# Redesigning a minibinder against a DUF465 domain-containing protein, one design at a time

The target is a DUF465 domain-containing protein from Pseudomonadota.

Target sequence: MNAPTEMSHEDVLRVKLEVLRREHRDLDAAIGALQEAVNPDQLTLRRLKKQKLALKDEISRIEDELTPDIIA

Starting binder, a minibinder of 82 residues: QREDLLLELYELNFRAAKRSFRLFRIFLNQARRARRGRGDPETVRPVRAMVAYFGKTFLTRAEPFAILARIILRHLRRERRQ

Every structure and every verdict below was computed, and no experiment stands behind any of them.

**Design 1.** The first mutations were R19S and Y53F. On the binder's first helix, Arg19 formed a salt bridge with target Glu23, packed on Leu27 and hydrogen-bonded to Gln51. On the second helix, Tyr53 packed on Asp26 and hydrogen-bonded to it. Verdict: a much impaired binder, by prediction. Ser19 kept only packing on Glu23, and Phe53 hardly met Asp26. Serine is probably too short and, being uncharged, cannot replace arginine's salt bridge, though the two mutations were not separated. The starting design remained the reference.

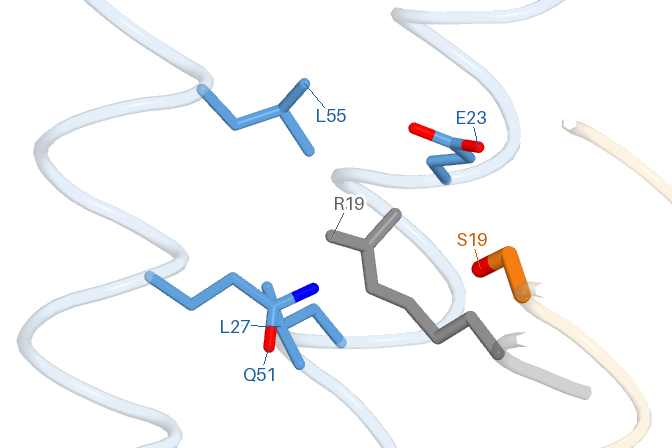
R19S on the binder, with the old side chain in gray, the new one in orange and target residues Glu23, Leu27, Gln51 and Leu55 in blue. The close-ups each come from a single predicted structure, whose polar contacts are dashed; the text counts only contacts that most of the models share.

**Design 2.** R19E was paired with Y53F, again replacing the arginine that met Glu23, Leu27 and Gln51 and the tyrosine that met Asp26. When the two were modelled together, the complex with the target was destabilized. Glu19 kept a hydrogen bond to Gln51 but now sat near Glu23, and Phe53 again made little of Asp26. Two negative charges side by side repel, a likely part of the problem. Neither mutation was kept.

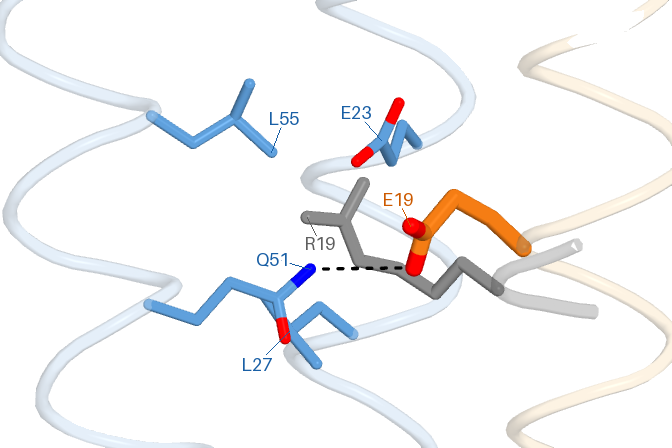
R19E beside target residues Glu23, Leu27, Gln51 and Leu55.

**Design 3.** R33K and P64A came next. Arg33, on the first helix, hydrogen-bonded through its side chain to the backbone of target Asn39. Pro64, on the second helix, had no steady contact with the target. Versus the reference, this design was predicted to bind better. Lys33 kept the hydrogen bond to Asn39, while binder Thr43 lost its packing on Val38. The contacts therefore do not explain the gain. One indirect possibility is that alanine suits a helix better than proline does. Both mutations were carried forward.

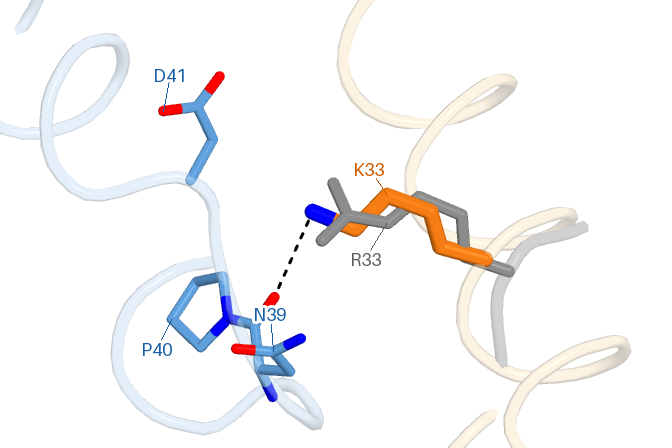
R33K near target residues Asn39, Pro40 and Asp41.

**Design 4.** R19Q and Y53W returned to two familiar positions: Arg19, with its salt bridge to Glu23, packing on Leu27 and hydrogen bond to Gln51, and Tyr53, bonded to Asp26. The modelled interaction lost a great deal of strength against the reference. Gln19 held on to Gln51 but to neither Glu23 nor Leu27, and Trp53 only grazed Asp26. Glutamine is polar but uncharged, so it could not restore the salt bridge. The reference stayed as it was.

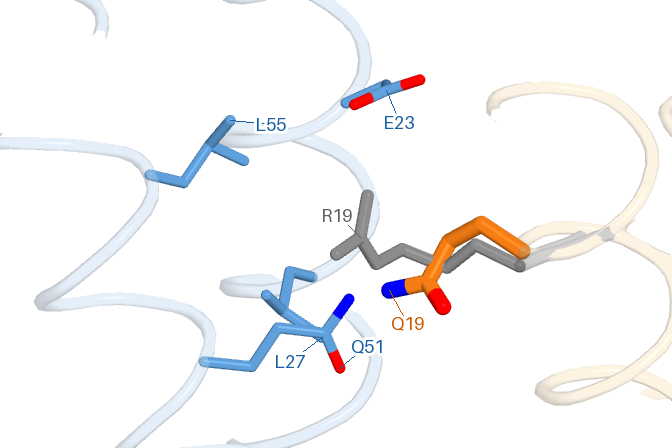
R19Q with target residues Glu23, Leu27, Gln51 and Leu55.

**Design 5.** Four mutations were combined: E8L, L23M, K33R and R61P. Glu8 formed a salt bridge with target Lys16, Leu23 packed on Leu27 and Leu48, and Lys33 hydrogen-bonded to the backbone of Asn39. Arg61, on the second helix, paired with Asp26 but sat close to the like-charged Arg22. Verdict: a far weaker binder, by prediction. The model did not settle on a trustworthy arrangement, so the new contacts cannot be read. Proline tends to disrupt helices, which makes R61P one suspect among four. None was kept.

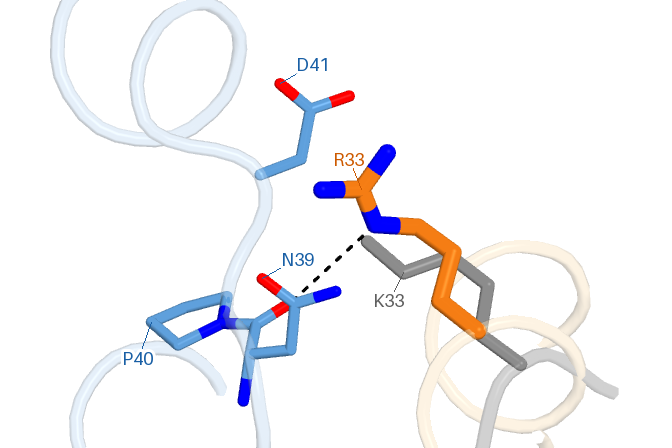
K33R near target residues Asn39, Pro40 and Asp41.

**Design 6.** L12V and R15K were both on the first helix. Leu12 packed on target Lys16, Val19 and Leu20, while Arg15 formed salt bridges with Glu23 and Glu58. When the pair was modelled, the complex was essentially unaffected. Val12 kept all three of its neighbors, but Lys15 retained only a faint touch on Glu23. Valine is smaller than leucine yet still greasy, which may be why it was tolerated here. With no clear gain, the reference was unchanged.

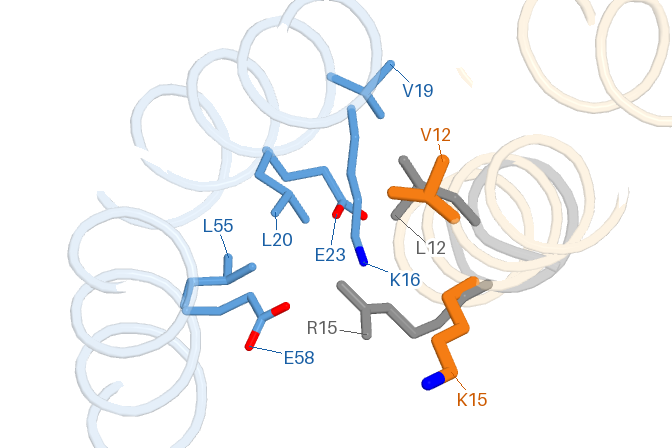
L12V and R15K with target residues Lys16, Val19, Leu20, Glu23, Leu55 and Glu58.

**Design 7.** L5N and E11R changed two more positions on the first helix. Leu5 packed on target Val12, and Glu11 had no steady contact. Versus the reference, the design was predicted to bind about equally well. Asn5 still packed on Val12, Arg11 found no steady partner, and Glu8 added packing on Lys16. The preserved contact at position 5 may account for the small effect, even though asparagine is polar. Neither mutation was adopted.

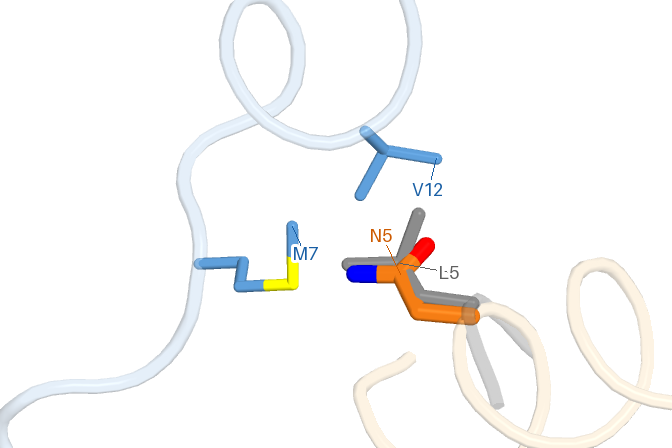
L5N beside target residues Met7 and Val12.

**Design 8.** R2V, R15H, R19A and M50E were made together. Arg2 lightly touched target Glu6, Arg15 paired with Glu23 and Glu58, and Arg19 bridged to Glu23 while also meeting Leu27 and Gln51. On the second helix, Met50 packed on Ala29 and Ala33. The interaction was predicted to lose much of its strength against the reference. Val2 and His15 made only slight contacts, Ala19 kept packing on Glu23 alone, and Glu50 kept only Ala33. Three positive arginines had been lost near an acidic patch, a plausible cost, but the four effects cannot be separated. All were dropped.

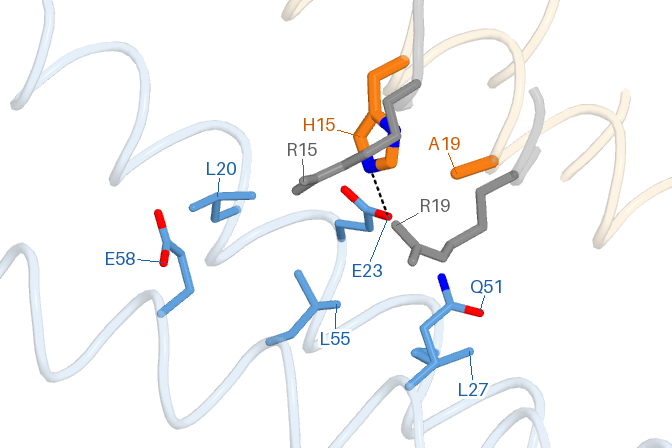
R19A and R15H with target residues Leu20, Glu23, Leu27, Gln51, Leu55 and Glu58.

**Design 9.** R2Q and N13H were next, both on the first helix. Arg2 only brushed target Glu6, and Asn13 had no steady contact. Verdict: an improved binder, by prediction. Gln2 packed on Glu6 and its side chain hydrogen-bonded to the backbone of Met7, while His13 lightly touched Val15 and Val19. The new hydrogen bond is a reasonable explanation, although His13 may have helped. Both mutations joined the reference.

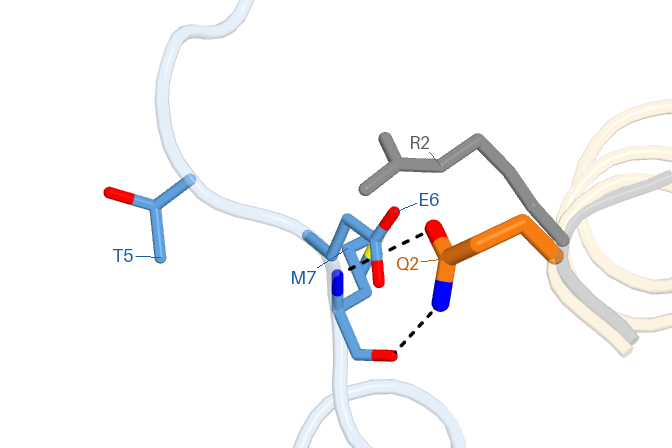
R2Q near target residues Thr5, Glu6 and Met7.

**Design 10.** L9A and L23V trimmed two leucines on the first helix. Leu9 packed on target Met7, Val12 and Val15, and Leu23 packed on Leu27 and Leu48. When modelled, the complex was destabilized. Ala9 had no steady contact left, and Val23 only skimmed Leu27, Ala30 and Leu48. Both replacements are smaller, so lost greasy contact is the likely reason, though the shares of the two are unknown. The leucines stayed.

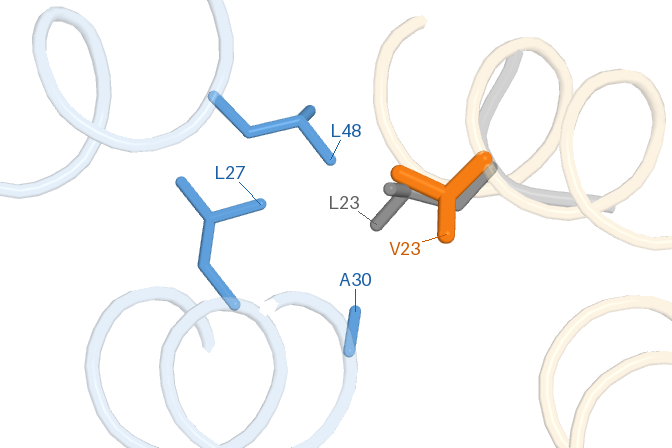
L23V with target residues Leu27, Ala30 and Leu48.

**Design 11.** R19L was combined with R61F. Arg19 bridged to target Glu23, packed on Leu27 and Leu55 and hydrogen-bonded to Gln51. Arg61 paired with Asp26 while lying close to Arg22. Versus the reference, the design was predicted to bind about equally well. Leu19 packed on Glu23 and Leu27, and Phe61 packed on Val19. Binder Arg22 also picked up a hydrogen bond to Gln51. Greasy packing may have made up for the lost charge pairs. Neither mutation was carried forward.

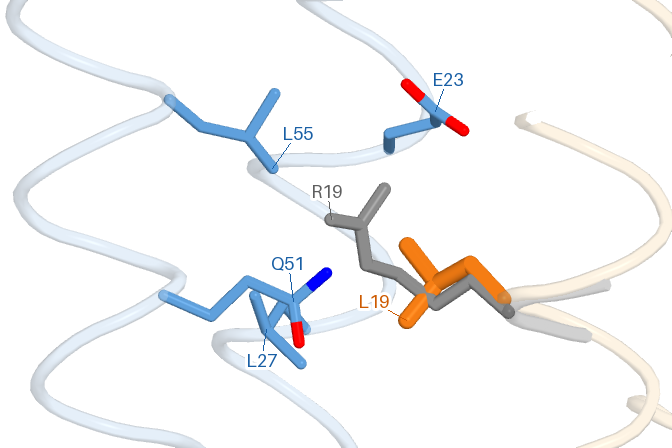
R19L beside target residues Glu23, Leu27, Gln51 and Leu55.

**Design 12.** A16M and I71R were made together. Ala16, on the first helix, packed on target Glu23, and Ile71, on the second, lightly touched Met1. The modelled interaction lost strength against the reference. Met16 packed on both Val19 and Glu23, and Arg71 made only a slight contact with Thr5. Position 16 thus gained contact while the design fell, which the contacts do not explain. Methionine's extra bulk may have been hard to fit. The reference kept Ala16 and Ile71.

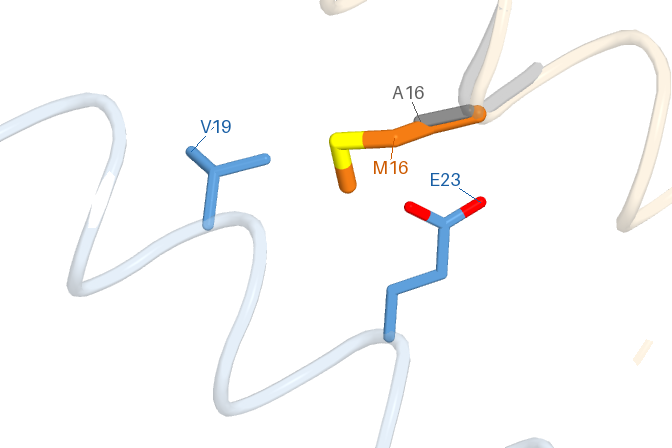
A16M near target residues Val19 and Glu23.

**Design 13.** F27L and I71T followed. Phe27, on the first helix, packed on target Ala30, Ala33 and Leu34, while Ile71 barely reached Met1. Verdict: an impaired binder, by prediction. Leu27 packed only on Leu34, and Thr71 had no steady contact. Leucine lacks the broad aromatic ring that covered the alanines, a likely reason, though I71T may have contributed. Neither mutation was kept.

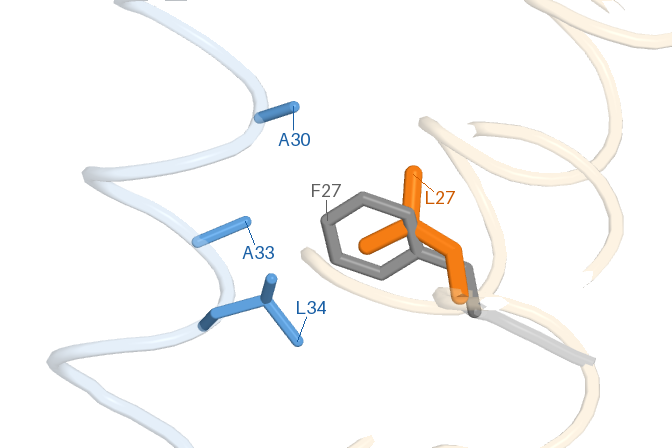
F27L with target residues Ala30, Ala33 and Leu34.

**Design 14.** L9F and K33F put two aromatic rings on the first helix. Leu9 packed on target Met7, Val12 and Val15, and Lys33 hydrogen-bonded to the backbone of Asn39. When these were modelled, the complex was destabilized. Phe9 packed only on Val15, and Phe33 packed on Asn39 without the hydrogen bond. Gln2 also lost its bond to Met7, while Thr43 regained packing on Val38. Phenylalanine cannot make lysine's side-chain hydrogen bond, one probable cost among several. The reference held.

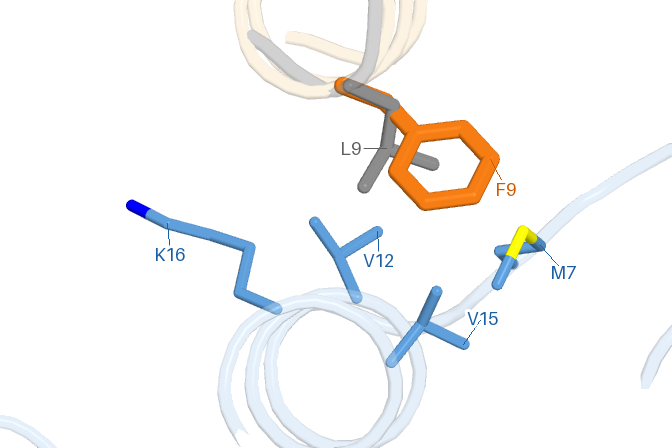
L9F beside target residues Met7, Val12, Val15 and Lys16.

**Design 15.** R15K was tried with I26M. Arg15 formed a salt bridge with target Glu58, and Ile26 packed on Thr44. Versus the reference, the design was predicted to bind worse. Lys15 barely met Glu23, while Met26 packed on both Thr44 and Leu48. Several contacts appeared near the start of the helix, but Gln30 lost its packing on Leu34 and Ala37 and its hydrogen bond to the backbone of Val38. Losing Gln30's contacts may have outweighed the gains. Both mutations were dropped.

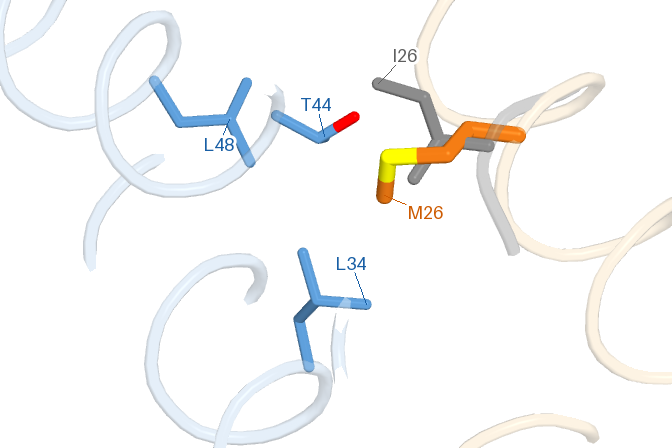
I26M with target residues Leu34, Thr44 and Leu48.

**Design 16.** L9S, R15F, F27Y and R61Y were combined. Leu9 packed on target Met7, Val12 and Val15, Arg15 paired with Glu58, and Phe27 covered Ala30, Ala33 and Leu34. Arg61 paired with Asp26 near Arg22. The interaction was predicted to lose much of its strength against the reference. No reliable arrangement emerged, so there are no new contacts to interpret. L9S and F27Y both put a polar hydroxyl into a greasy area, a possible cause that this combination cannot confirm. None was retained.

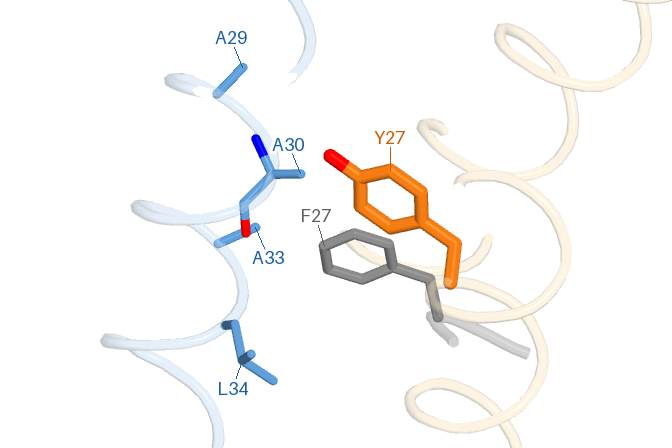
F27Y near target residues Ala29, Ala30, Ala33 and Leu34.

**Design 17.** L6I and R61I came together. Leu6, on the first helix, had no steady contact, while Arg61 paired with target Asp26 despite the nearby Arg22. Verdict: an impaired binder, by prediction. Ile6 still had no steady contact, and Ile61 only grazed Arg22. Isoleucine gave up the charge pair without gaining firm packing, a likely weakness, though L6I could have mattered too. The reference was unchanged.

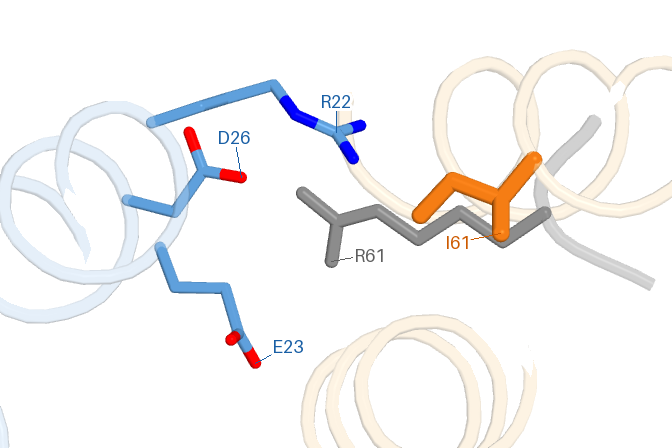
R61I with target residues Arg22, Glu23 and Asp26.

**Design 18.** E8Q, R15K, L23I and V47P were made together. Glu8 bridged to target Lys16, Arg15 to Glu58, and Leu23 packed on Leu27 and Leu48. Val47, on the second helix, slightly touched Ala37. When modelled, the complex was destabilized. Gln8, Lys15 and Ile23 made only light contacts, and Pro47 made no steady one. Gln30 again lost its contacts with Leu34, Ala37 and Val38. Proline's poor fit within a helix is one possible cause among four mutations. None was adopted.

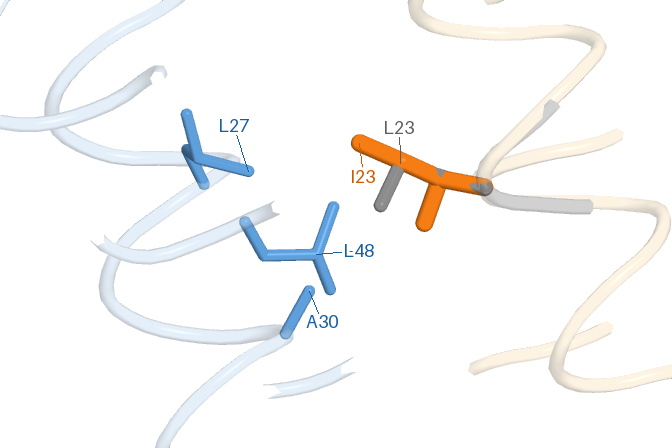
L23I beside target residues Leu27, Ala30 and Leu48.

**Design 19.** L12V and R15K returned with G39L and R61Y. Leu12 packed on target Lys16, Val19 and Leu20, and Arg15 paired with Glu58. Gly39, in the binder's loop, had no steady contact, while Arg61 paired with Asp26 near Arg22. Versus the reference, the design was predicted to bind better. Val12 kept Lys16 and Val19, and Lys15 barely touched Glu23. Leu39 packed on Val38, Tyr61 packed on Val19, and Leu5 gained Met7, Ser8 and His9. Glu8 lost its salt bridge and Arg19 its bond to Gln51. The added greasy packing probably outweighed those losses, but no single mutation can take the credit. All four were carried forward.

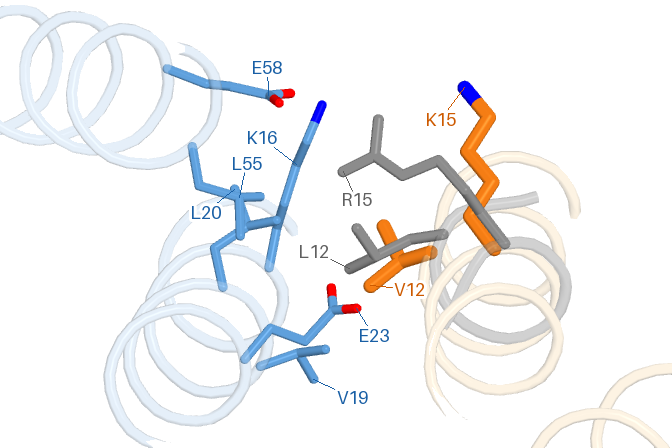
L12V and R15K with target residues Lys16, Val19, Leu20, Glu23, Leu55 and Glu58.

Design 19 was the overall best, predicted to be far stronger than the starting binder. It carries R2Q, L12V, N13H, R15K, R33K, G39L, R61Y and P64A.

Final binder: QQEDLLLELYEVHFKAAKRSFRLFRIFLNQARKARRGRLDPETVRPVRAMVAYFGKTFLTYAEAFAILARIILRHLRRERRQ

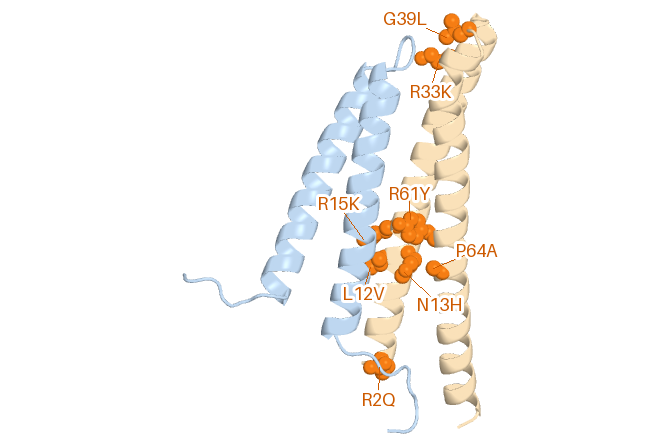
The whole final complex, with the target in pale blue, the binder in pale orange and the side chains that differ from the start as orange spheres.

**What this target wants from a binder**

The predictions favor a first helix with a greasy face. Leu9 and Leu23 meet the target's Met7, Val12, Val15, Leu27 and Leu48, and every replacement tried at either position came in a weaker design, always alongside other mutations. Phe27 appears to need its plain aromatic ring over Ala30, Ala33 and Leu34. Position 12 accepts valine, and position 5 tolerated asparagine in one pairing. Ala16 is best left small, on the evidence of one paired test.

Around the target's Glu23, Arg19 is the safest choice. Serine, glutamate, glutamine and alanine all lost its packing on Leu27 and came in weaker designs. Leucine kept that packing and held level, but only alongside R61F. Position 15 is less clear, since lysine appeared in better, equal and worse designs. Tyr53 is worth keeping for its contact with Asp26, although its replacements were never tested without a change at Arg19.

At the edges, the predictions favor side chains that can hydrogen-bond to the target's backbone: glutamine at position 2 for Met7, and lysine at 33 for Asn39. Gln30 does the same for Val38, and the two designs that lost its contacts were both weaker. Leucine at 39 and tyrosine at 61 add packing in the best design, but Tyr61 also appeared in a much weaker combination, so its value depends on its companions.

The main things to avoid are negative charge beside Glu23, polar or shortened side chains in the greasy stretch, and proline within the second helix, though the evidence on proline comes only from mixed designs.